Researcher: What surface does this minibinder cover on its target, the acyl-ACP thioesterase from Saprospirales?

Modeller: An exposed strand edge and the side chains and loops around it. The binder's second strand pairs with that edge, while the following loop and second helix lie alongside. All structures and binding effects here are computed, not measured.

Researcher: The target sequence is: MPTVNIYTELSEYACHVSIPVQWGNMDAFQHVNNVIYLGWVESARVKYFDEYLCKNNLNNLEVGPILAWQDCKYLFPVTYPDTAEVGFRVSEVKSDRILCEARIFSKKHNRLVAIANNVIMPYSIKSQSKTNIPLEWIDAIEELQG

The starting binder is: GEEELEEAIKEAREALDNGEISFAVSKYVGDYPQYLEFTYPKGIEPFSKEDKEEEKEEFYEEMVETMKEFFS

Predicted complex (target, then binder):
Amino acid sequence: MPTVNIYTELSEYACHVSIPVQWGNMDAFQHVNNVIYLGWVESARVKYFDEYLCKNNLNNLEVGPILAWQDCKYLFPVTYPDTAEVGFRVSEVKSDRILCEARIFSKKHNRLVAIANNVIMPYSIKSQSKTNIPLEWIDAIEELQG
Amino acid sequence: GEEELEEAIKEAREALDNGEISFAVSKYVGDYPQYLEFTYPKGIEPFSKEDKEEEKEEFYEEMVETMKEFFS
Repeated sequence: MPTVNIYTELSEYACHVSIPVQWGNMDAFQHVNNVIYLGWVESARVKYFDEYLCKNNLNNLEVGPILAWQDCKYLFPVTYPDTAEVGFRVSEVKSDRILCEARIFSKKHNRLVAIANNVIMPYSIKSQSKTNIPLEWIDAIEELQG
Repeated sequence: GEEELEEAIKEAREALDNGEISFAVSKYVGDYPQYLEFTYPKGIEPFSKEDKEEEKEEFYEEMVETMKEFFS
């Protein structure tokens, strides 16, 4: 398995989180359980949307992001102790949804351990239905990544 | 390869038709098994029934494309 320079890899991603691996994240097989990886992706996704798109107002929105579906490639097992270095970015803005990509690296091993794709849809809290992507989200994504 | 992809596509269609909320495939790269997992969250209930079927088909198409890359 190839090693990488994590700093160089993360430079391709607008949003970063660094998460210490906990002993309790491991299951009976002595590796971090796959559901934990998805939680790491979620942490990065929340940071991206809250800090950059929603101006730290994610909990008081008229339109919020809903995860419609996701996939994850689990490429290398993670074990305690380690640090999960996560990069998150928008890969494409479509007419009615936002495609996002996350990559997770093991700091201990200097390796890519997972790649995740998220499909995010704007959801109106008031109407309880899918709605248009707020123009301020589009503007913020372009300013951050464009 | 091609045979692995064809079997995975068949299994993905079956999983989706059966209402599974997740589906996974694996391959062996050197000494390590790698996994690809798809999750279809239940939180789409606000969408209309017609929208739900359209999203399901789009999800299937994305699953197929992602599996093509995984097995390439």

The first mutant changes binder threonine 39 to valine, proline 41 to glycine and lysine 49 to glutamate. Strand residue Thr39 pairs backbones with target Gln70, loop residue Pro41 rests against target Leu67, Ala68 and Trp69, and helical Lys49 has no lasting contact. What happens to binding?

Modeller: Predicted binding increases, making this the working design. Val39 keeps the pairing and adds packing against Gln70, Gly41 only grazes Ala68, and binder Phe47 gains target Tyr123. Valine suits strands and glycine may relax the loop, but their contributions can't be separated.

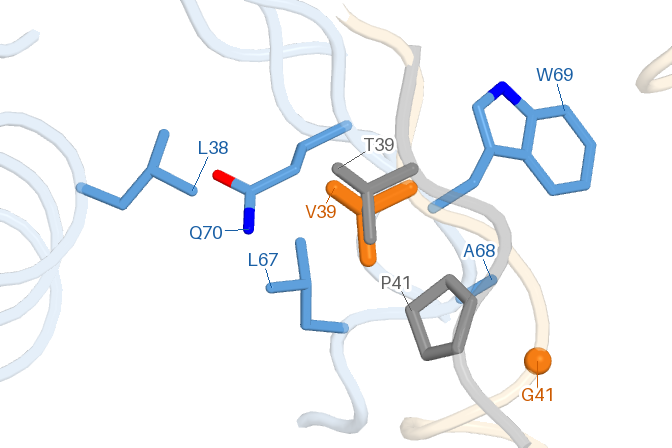
Threonine 39 to valine and proline 41 to glycine near target Ala68 and Gln70, with old side chains gray, new ones orange and target residues blue. Here and below, any dashes link polar atoms that lie close in one sampled model; the text goes by what most predictions agree on, which may be fewer bonds.

Researcher: Binder Leu36, on the strand, touches target Lys73, and helical Glu58 forms a salt bridge with target Arg97. Any binding penalty from leucine 36 to phenylalanine with glutamate 58 to lysine?

Modeller: Yes, a large predicted penalty. Phe36 spreads across target Asp71, Cys72 and Lys73. Lys58 bridges to target Asp96 but sits near the target's positive Arg97 and Lys130, so repulsion may contribute.

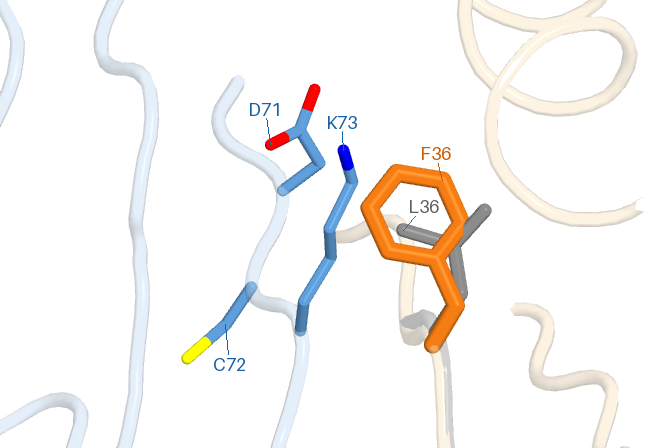
Leucine 36 to phenylalanine beside target Asp71, Cys72 and Lys73.

Researcher: What's the likely effect of valine 39 to arginine with aspartate 51 to asparagine? Val39 lies against target Gln70, while helical Asp51 has no steady partner.

Modeller: Likely a loss in binding. Arg39 keeps the backbone bond and reaches target Leu38, but the binder's loop loses packing against target Ala68, Met121 and Tyr123. The long arginine may disturb how the binder sits.

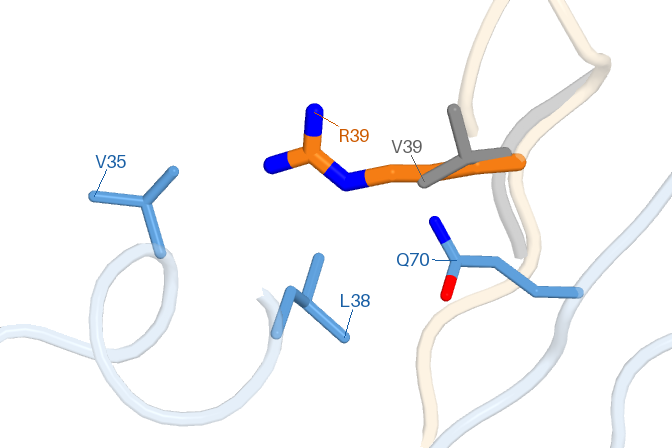
Valine 39 to arginine near target Val35, Leu38 and Gln70.

Researcher: Binder Tyr35 pairs backbones with target Tyr74 and leans against it, while Glu62 grazes target Trp69. What happens with tyrosine 35 to phenylalanine and glutamate 62 to phenylalanine?

Modeller: Predicted binding decreases sharply. The binder shifts, and neither phenylalanine holds a steady target contact. Either the missing hydroxyl or the new ring on the helix could be responsible.

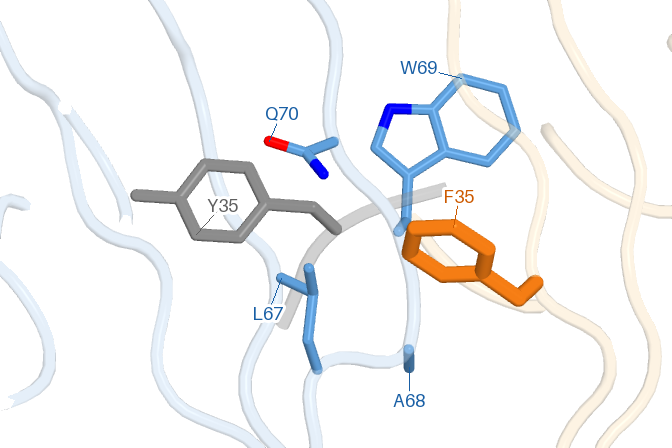
Tyrosine 35 to phenylalanine, with the old binder overlaid on the new pose, near target Trp69 and Gln70.

Researcher: On the binder's helix, Glu55 bridges to target Arg97 and Lys130, touches target Met121 and sits near the like-charged target Asp96. Phe59 contacts target Trp69. Any penalty from glutamate 55 to isoleucine with phenylalanine 59 to methionine?

Modeller: None; the prediction is a bonus, and this becomes the working design. Ile55 packs against Trp69 and Met121, and Met59 stays on Trp69. Covering that hydrophobic patch and removing a repulsion plausibly outweigh the lost salt bridges.

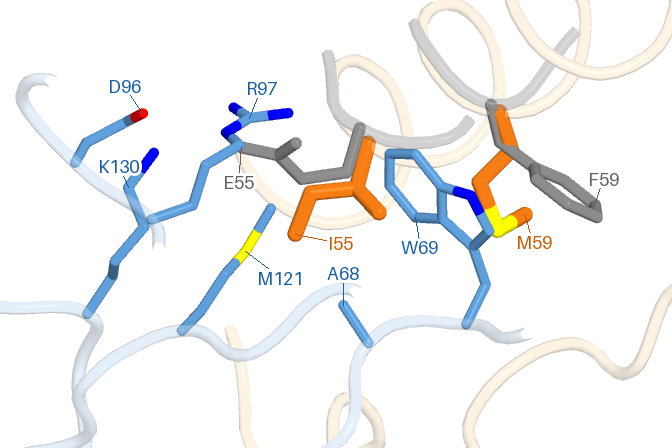
Glutamate 55 to isoleucine and phenylalanine 59 to methionine near target Trp69, Asp96, Arg97 and Met121.

Researcher: What's the likely effect of isoleucine 44 to leucine with glutamate 58 to valine? Ile44, in the loop, touches target Ala68, and Glu58 pairs with target Arg97.

Modeller: Likely a large loss. The binder moves, Leu44 has no stable contact, and Val58 only brushes Arg97. Losing the charge pair and reshaping the loop's side chain may both matter.

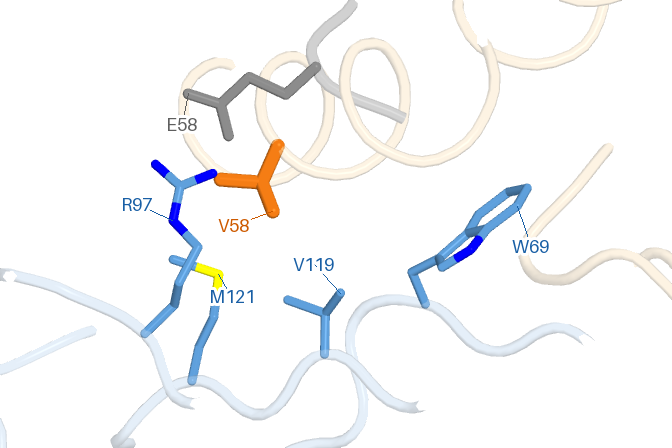
Glutamate 58 to valine near target Trp69 and Arg97.

Researcher: Binder Leu36 touches target Lys73. Its neighbour Glu37 pairs backbones with target Cys72, and both hydrogen-bonds to and packs against target Tyr74. What happens with leucine 36 to tyrosine and glutamate 37 to arginine?

Modeller: Computed binding falls steeply. In a shifted pose, Tyr36 meets target Asp71, and Arg37 keeps the backbone bond but loses Tyr74. Arginine probably cannot replace glutamate as an acceptor for the tyrosine's hydroxyl.

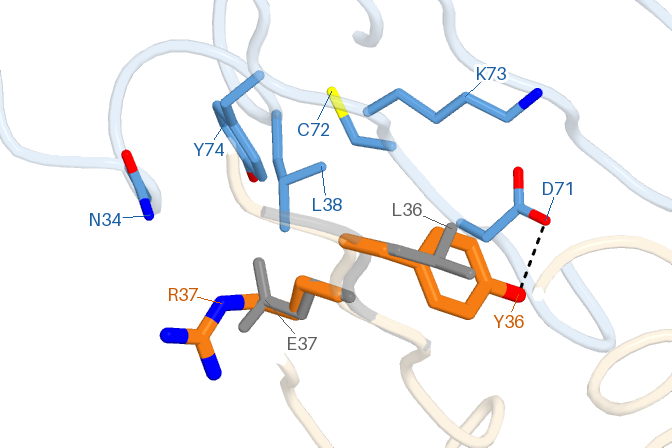
Leucine 36 to tyrosine and glutamate 37 to arginine along target Asp71 through Tyr74.

Researcher: Any penalty from leucine 36 to glutamate with methionine 59 to leucine? The old residues rest on target Lys73 and Trp69, respectively.

Modeller: Yes, a heavy predicted one. The binder can't be placed reliably, so contacts offer no explanation, and a salt bridge to Lys73 can't be assumed.

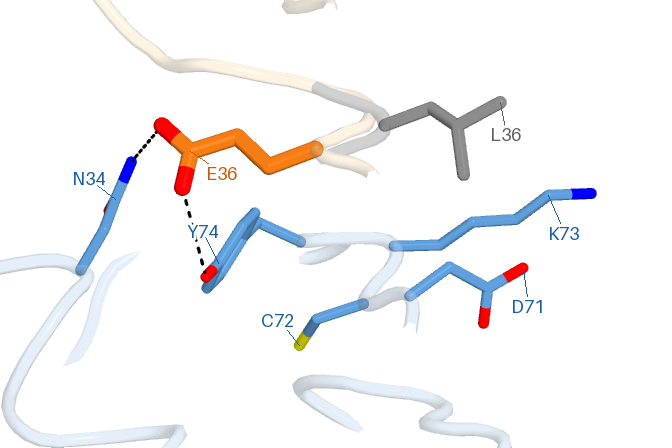
Leucine 36 to glutamate near target Asp71 and Lys73.

Researcher: Binder Val39 sits against target Gln70, and Ile55 against target Trp69 and Met121. What's the likely effect of valine 39 to leucine with isoleucine 55 to phenylalanine?

Modeller: Likely a major loss, with no trustworthy pose. Both edits put larger side chains in place of beta-branched ones, so crowding is possible, though that is a guess.

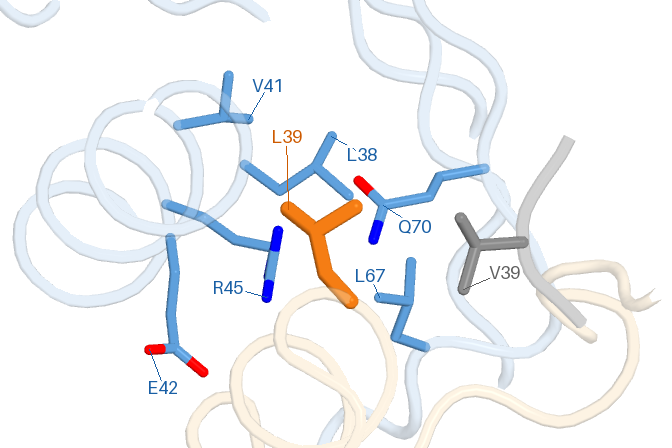
Valine 39 to leucine, overlaid on the earlier pose, near target Leu38, Leu67 and Gln70.

Researcher: Take leucine 36 to isoleucine, glycine 43 to phenylalanine and isoleucine 55 to valine. Leu36 touches target Lys73, loop residue Gly43 skims target Ile66 and Leu67, and Ile55 spans target Trp69 and Met121. What happens?

Modeller: Modelled binding decreases greatly. Ile36 keeps Lys73, Phe43 merely skims Ile66, and Val55 retains only Met121. Binder Pro46 also leaves target Tyr123. Valine may be too short, and phenylalanine may distort the loop.

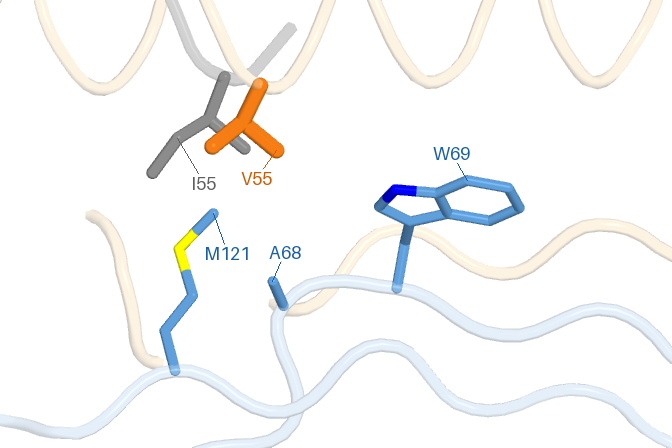
Isoleucine 55 to valine near target Ala68, Trp69 and Met121.

Researcher: Any penalty from valine 39 to proline with glutamate 58 to proline? Val39 pairs backbones with target Gln70, and Glu58 bridges to target Arg97.

Modeller: Yes, a severe penalty is predicted. Pro39 touches target Leu38 but loses the backbone bond, and Pro58 hardly reaches Arg97. Proline lacks an amide hydrogen, so it probably disrupts both strand pairing and helix.

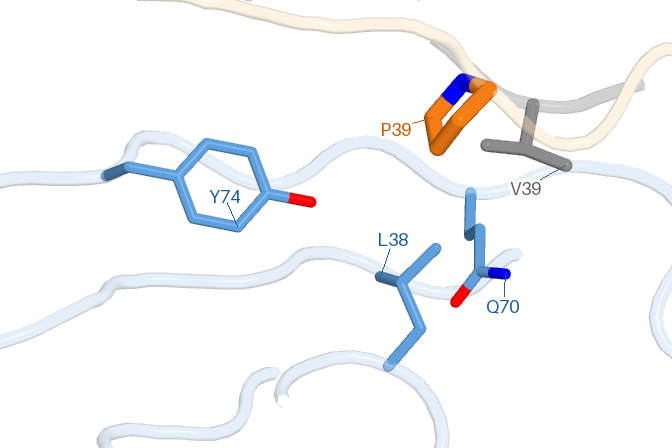
Valine 39 to proline near target Leu38, Gln70 and Tyr74.

Researcher: What's the likely effect of valine 39 to serine with phenylalanine 47 to proline? Val39 packs against target Gln70, and the loop's Phe47 against target Ile66, Tyr123 and Lys130.

Modeller: Likely a large loss. Ser39 keeps the pairing and adds a hydrogen bond to Gln70, but Pro47 only grazes target Tyr123, Gln128 and Ser129. The new bond seemingly can't repay the lost packing.

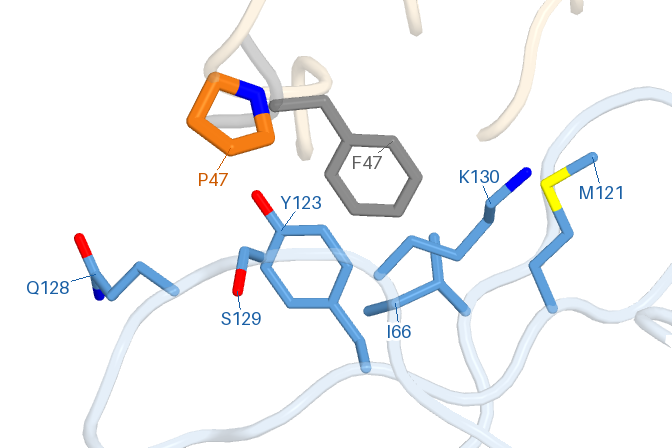
Phenylalanine 47 to proline near target Ile66, Tyr123 and Lys130.

Researcher: With Phe47 in that same site and Glu58 bridging to target Arg97, what happens with phenylalanine 47 to leucine and glutamate 58 to threonine?

Modeller: Predicted binding drops sharply. The binder repositions, and neither new residue keeps a steady hold on the target. The ring and the charge may both help anchor this side.

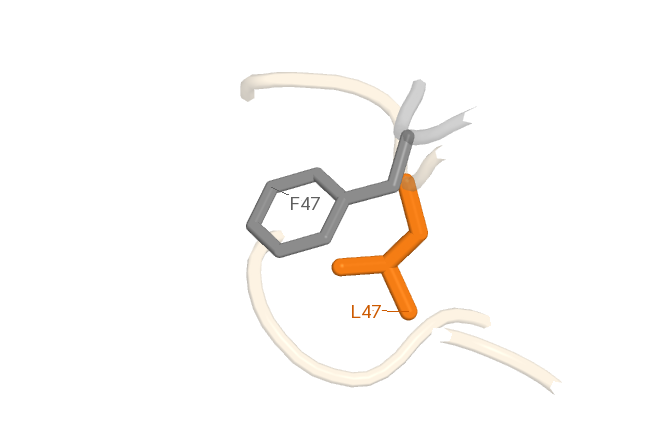
Phenylalanine 47 to leucine, with the old binder overlaid on the new pose and no target residue close enough to draw.

Researcher: Binder Gly41 now pairs backbones with target Ala68, Glu58 bridges to target Arg97, and helical Phe70 brushes target Lys73. Any penalty from glycine 41 to leucine, glutamate 58 to aspartate and phenylalanine 70 to tyrosine?

Modeller: Yes, a predicted penalty. Asp58 keeps the bridge and touches target Trp69, but Leu41 loses the backbone bond and Tyr70 has no steady partner. The loop may need glycine's flexibility to make that bond.

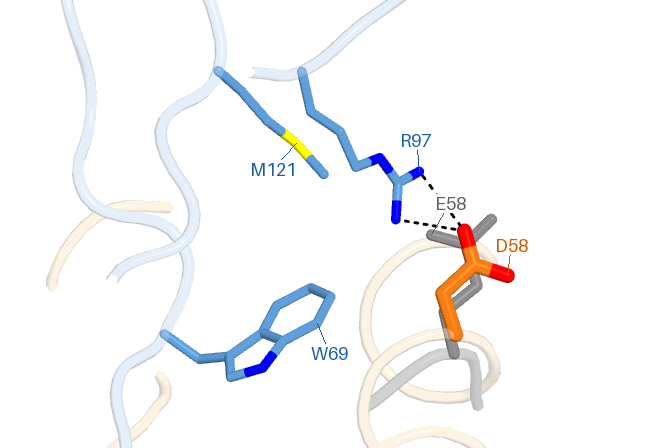
Glutamate 58 to aspartate near target Trp69, Arg97 and Met121.

Researcher: What's the likely effect of glutamine 34 to tryptophan with glutamate 37 to tyrosine? On the strand, Gln34 touches target Leu75, and Glu37 bonds to target Cys72 and Tyr74.

Modeller: Likely a loss. Trp34 contacts target Met1 and Leu75, bonding to the latter's backbone. Tyr37 stays paired with Cys72 and packs against target Leu38 and Tyr74, but loses the hydrogen bond to Tyr74, which may matter more than the added packing.

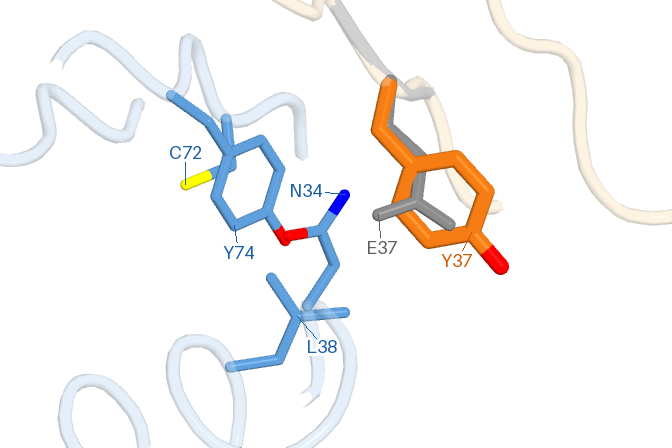
Glutamate 37 to tyrosine near target Leu38, Cys72 and Tyr74.

Researcher: Binder Tyr32, on the strand, currently has no steady contact, and Glu58 bridges to target Arg97. What happens with tyrosine 32 to arginine and glutamate 58 to aspartate?

Modeller: Predicted binding increases, and both edits enter the working design. Arg32 lies against target Phe76, while Asp58 keeps the bridge and adds target Trp69. Either contact could help, though the same aspartate also appears in a losing mutant, so it guarantees nothing.

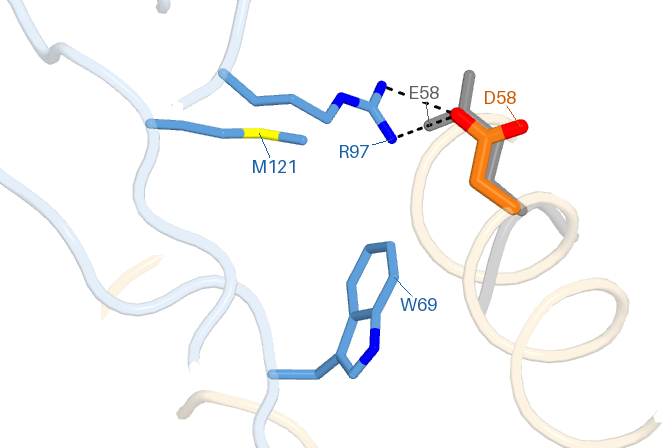
Glutamate 58 to aspartate beside target Trp69, Arg97 and Met121.

Researcher: Any penalty from glutamate 37 to threonine with aspartate 58 to glutamate? Glu37 bonds to target Cys72 and Tyr74, and Asp58 engages target Trp69 and Arg97.

Modeller: Yes, a computed penalty. Both replacements keep the same interactions, so the contacts don't explain it.

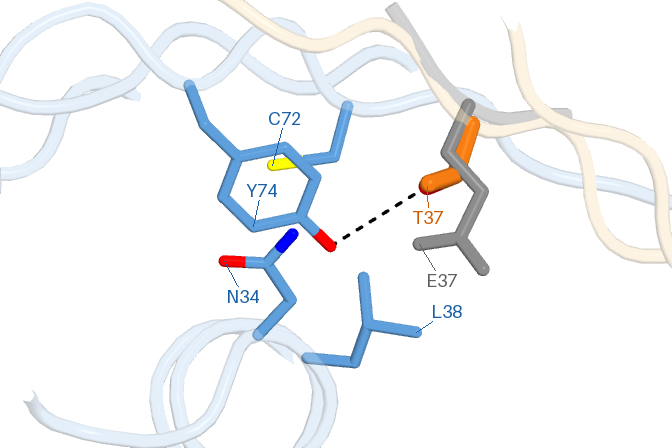
Glutamate 37 to threonine near target Cys72 and Tyr74.

Researcher: What's the likely effect of leucine 36 to proline with phenylalanine 38 to valine? These strand residues rest on target Lys73 and Asp71, respectively.

Modeller: Likely a large loss, and the binder's placement becomes uncertain. Proline may break the strand's regular shape, and valine offers less surface than the ring.

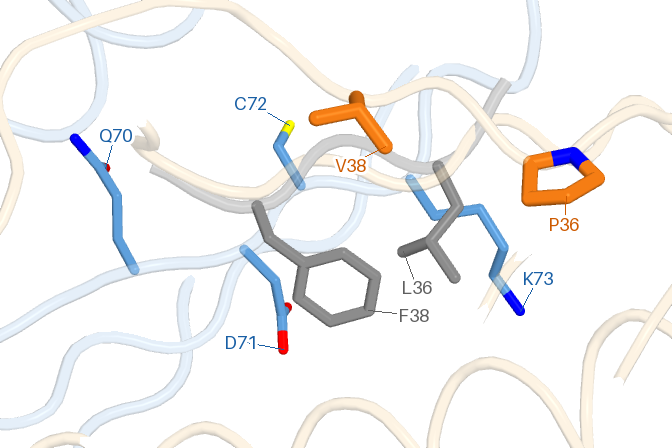
Leucine 36 to proline and phenylalanine 38 to valine, overlaid on the earlier pose, near target Asp71 and Lys73.

Researcher: Which design comes out best overall?

Modeller: The working design, predicted to bind far better than the start. It carries tyrosine 32 to arginine, threonine 39 to valine, proline 41 to glycine, lysine 49 to glutamate, glutamate 55 to isoleucine, glutamate 58 to aspartate and phenylalanine 59 to methionine.

Its sequence is: GEEELEEAIKEAREALDNGEISFAVSKYVGDRPQYLEFVYGKGIEPFSEEDKEEIKEDMYEEMVETMKEFFS

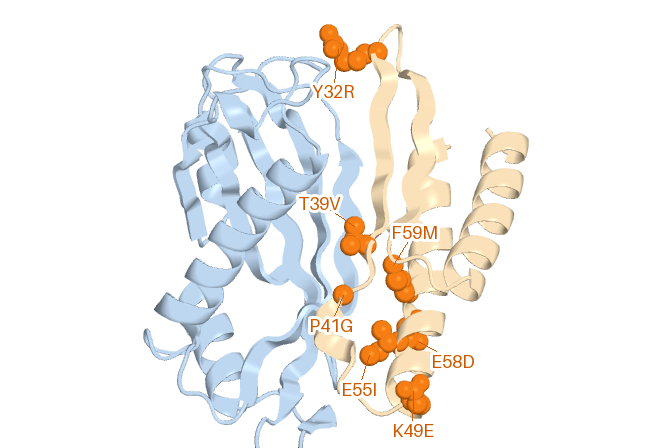
The final complex, with the target pale blue, the binder pale orange and side chains that differ from the start as orange spheres.

Researcher: So what does this target want from a binder?

Modeller: No edit appears alone, so each preference is an inference. The predictions favor unbroken backbone pairing from binder Tyr35, Glu37, Val39 and Gly41 to target Tyr74, Cys72, Gln70 and Ala68. Along that stretch they favor leucine at 36, glutamate at 37 to hydrogen-bond with Tyr74, a compact hydrophobic residue at 39 and flexible glycine at 41.

In the loop, they favor isoleucine at 44 against target Ala68 and an aromatic ring at 47 by target Tyr123 and Lys130. On the helix, they favor medium-sized hydrophobic residues, Ile55 and Met59, over the target's Trp69 and Met121 patch, with an acid at 58 facing target Arg97.

They disfavor proline in the pairing strand, extra bulk at 39, 41 or 43, resizing Ile55, and giving up either the ring at 47 or the negative charge at 58.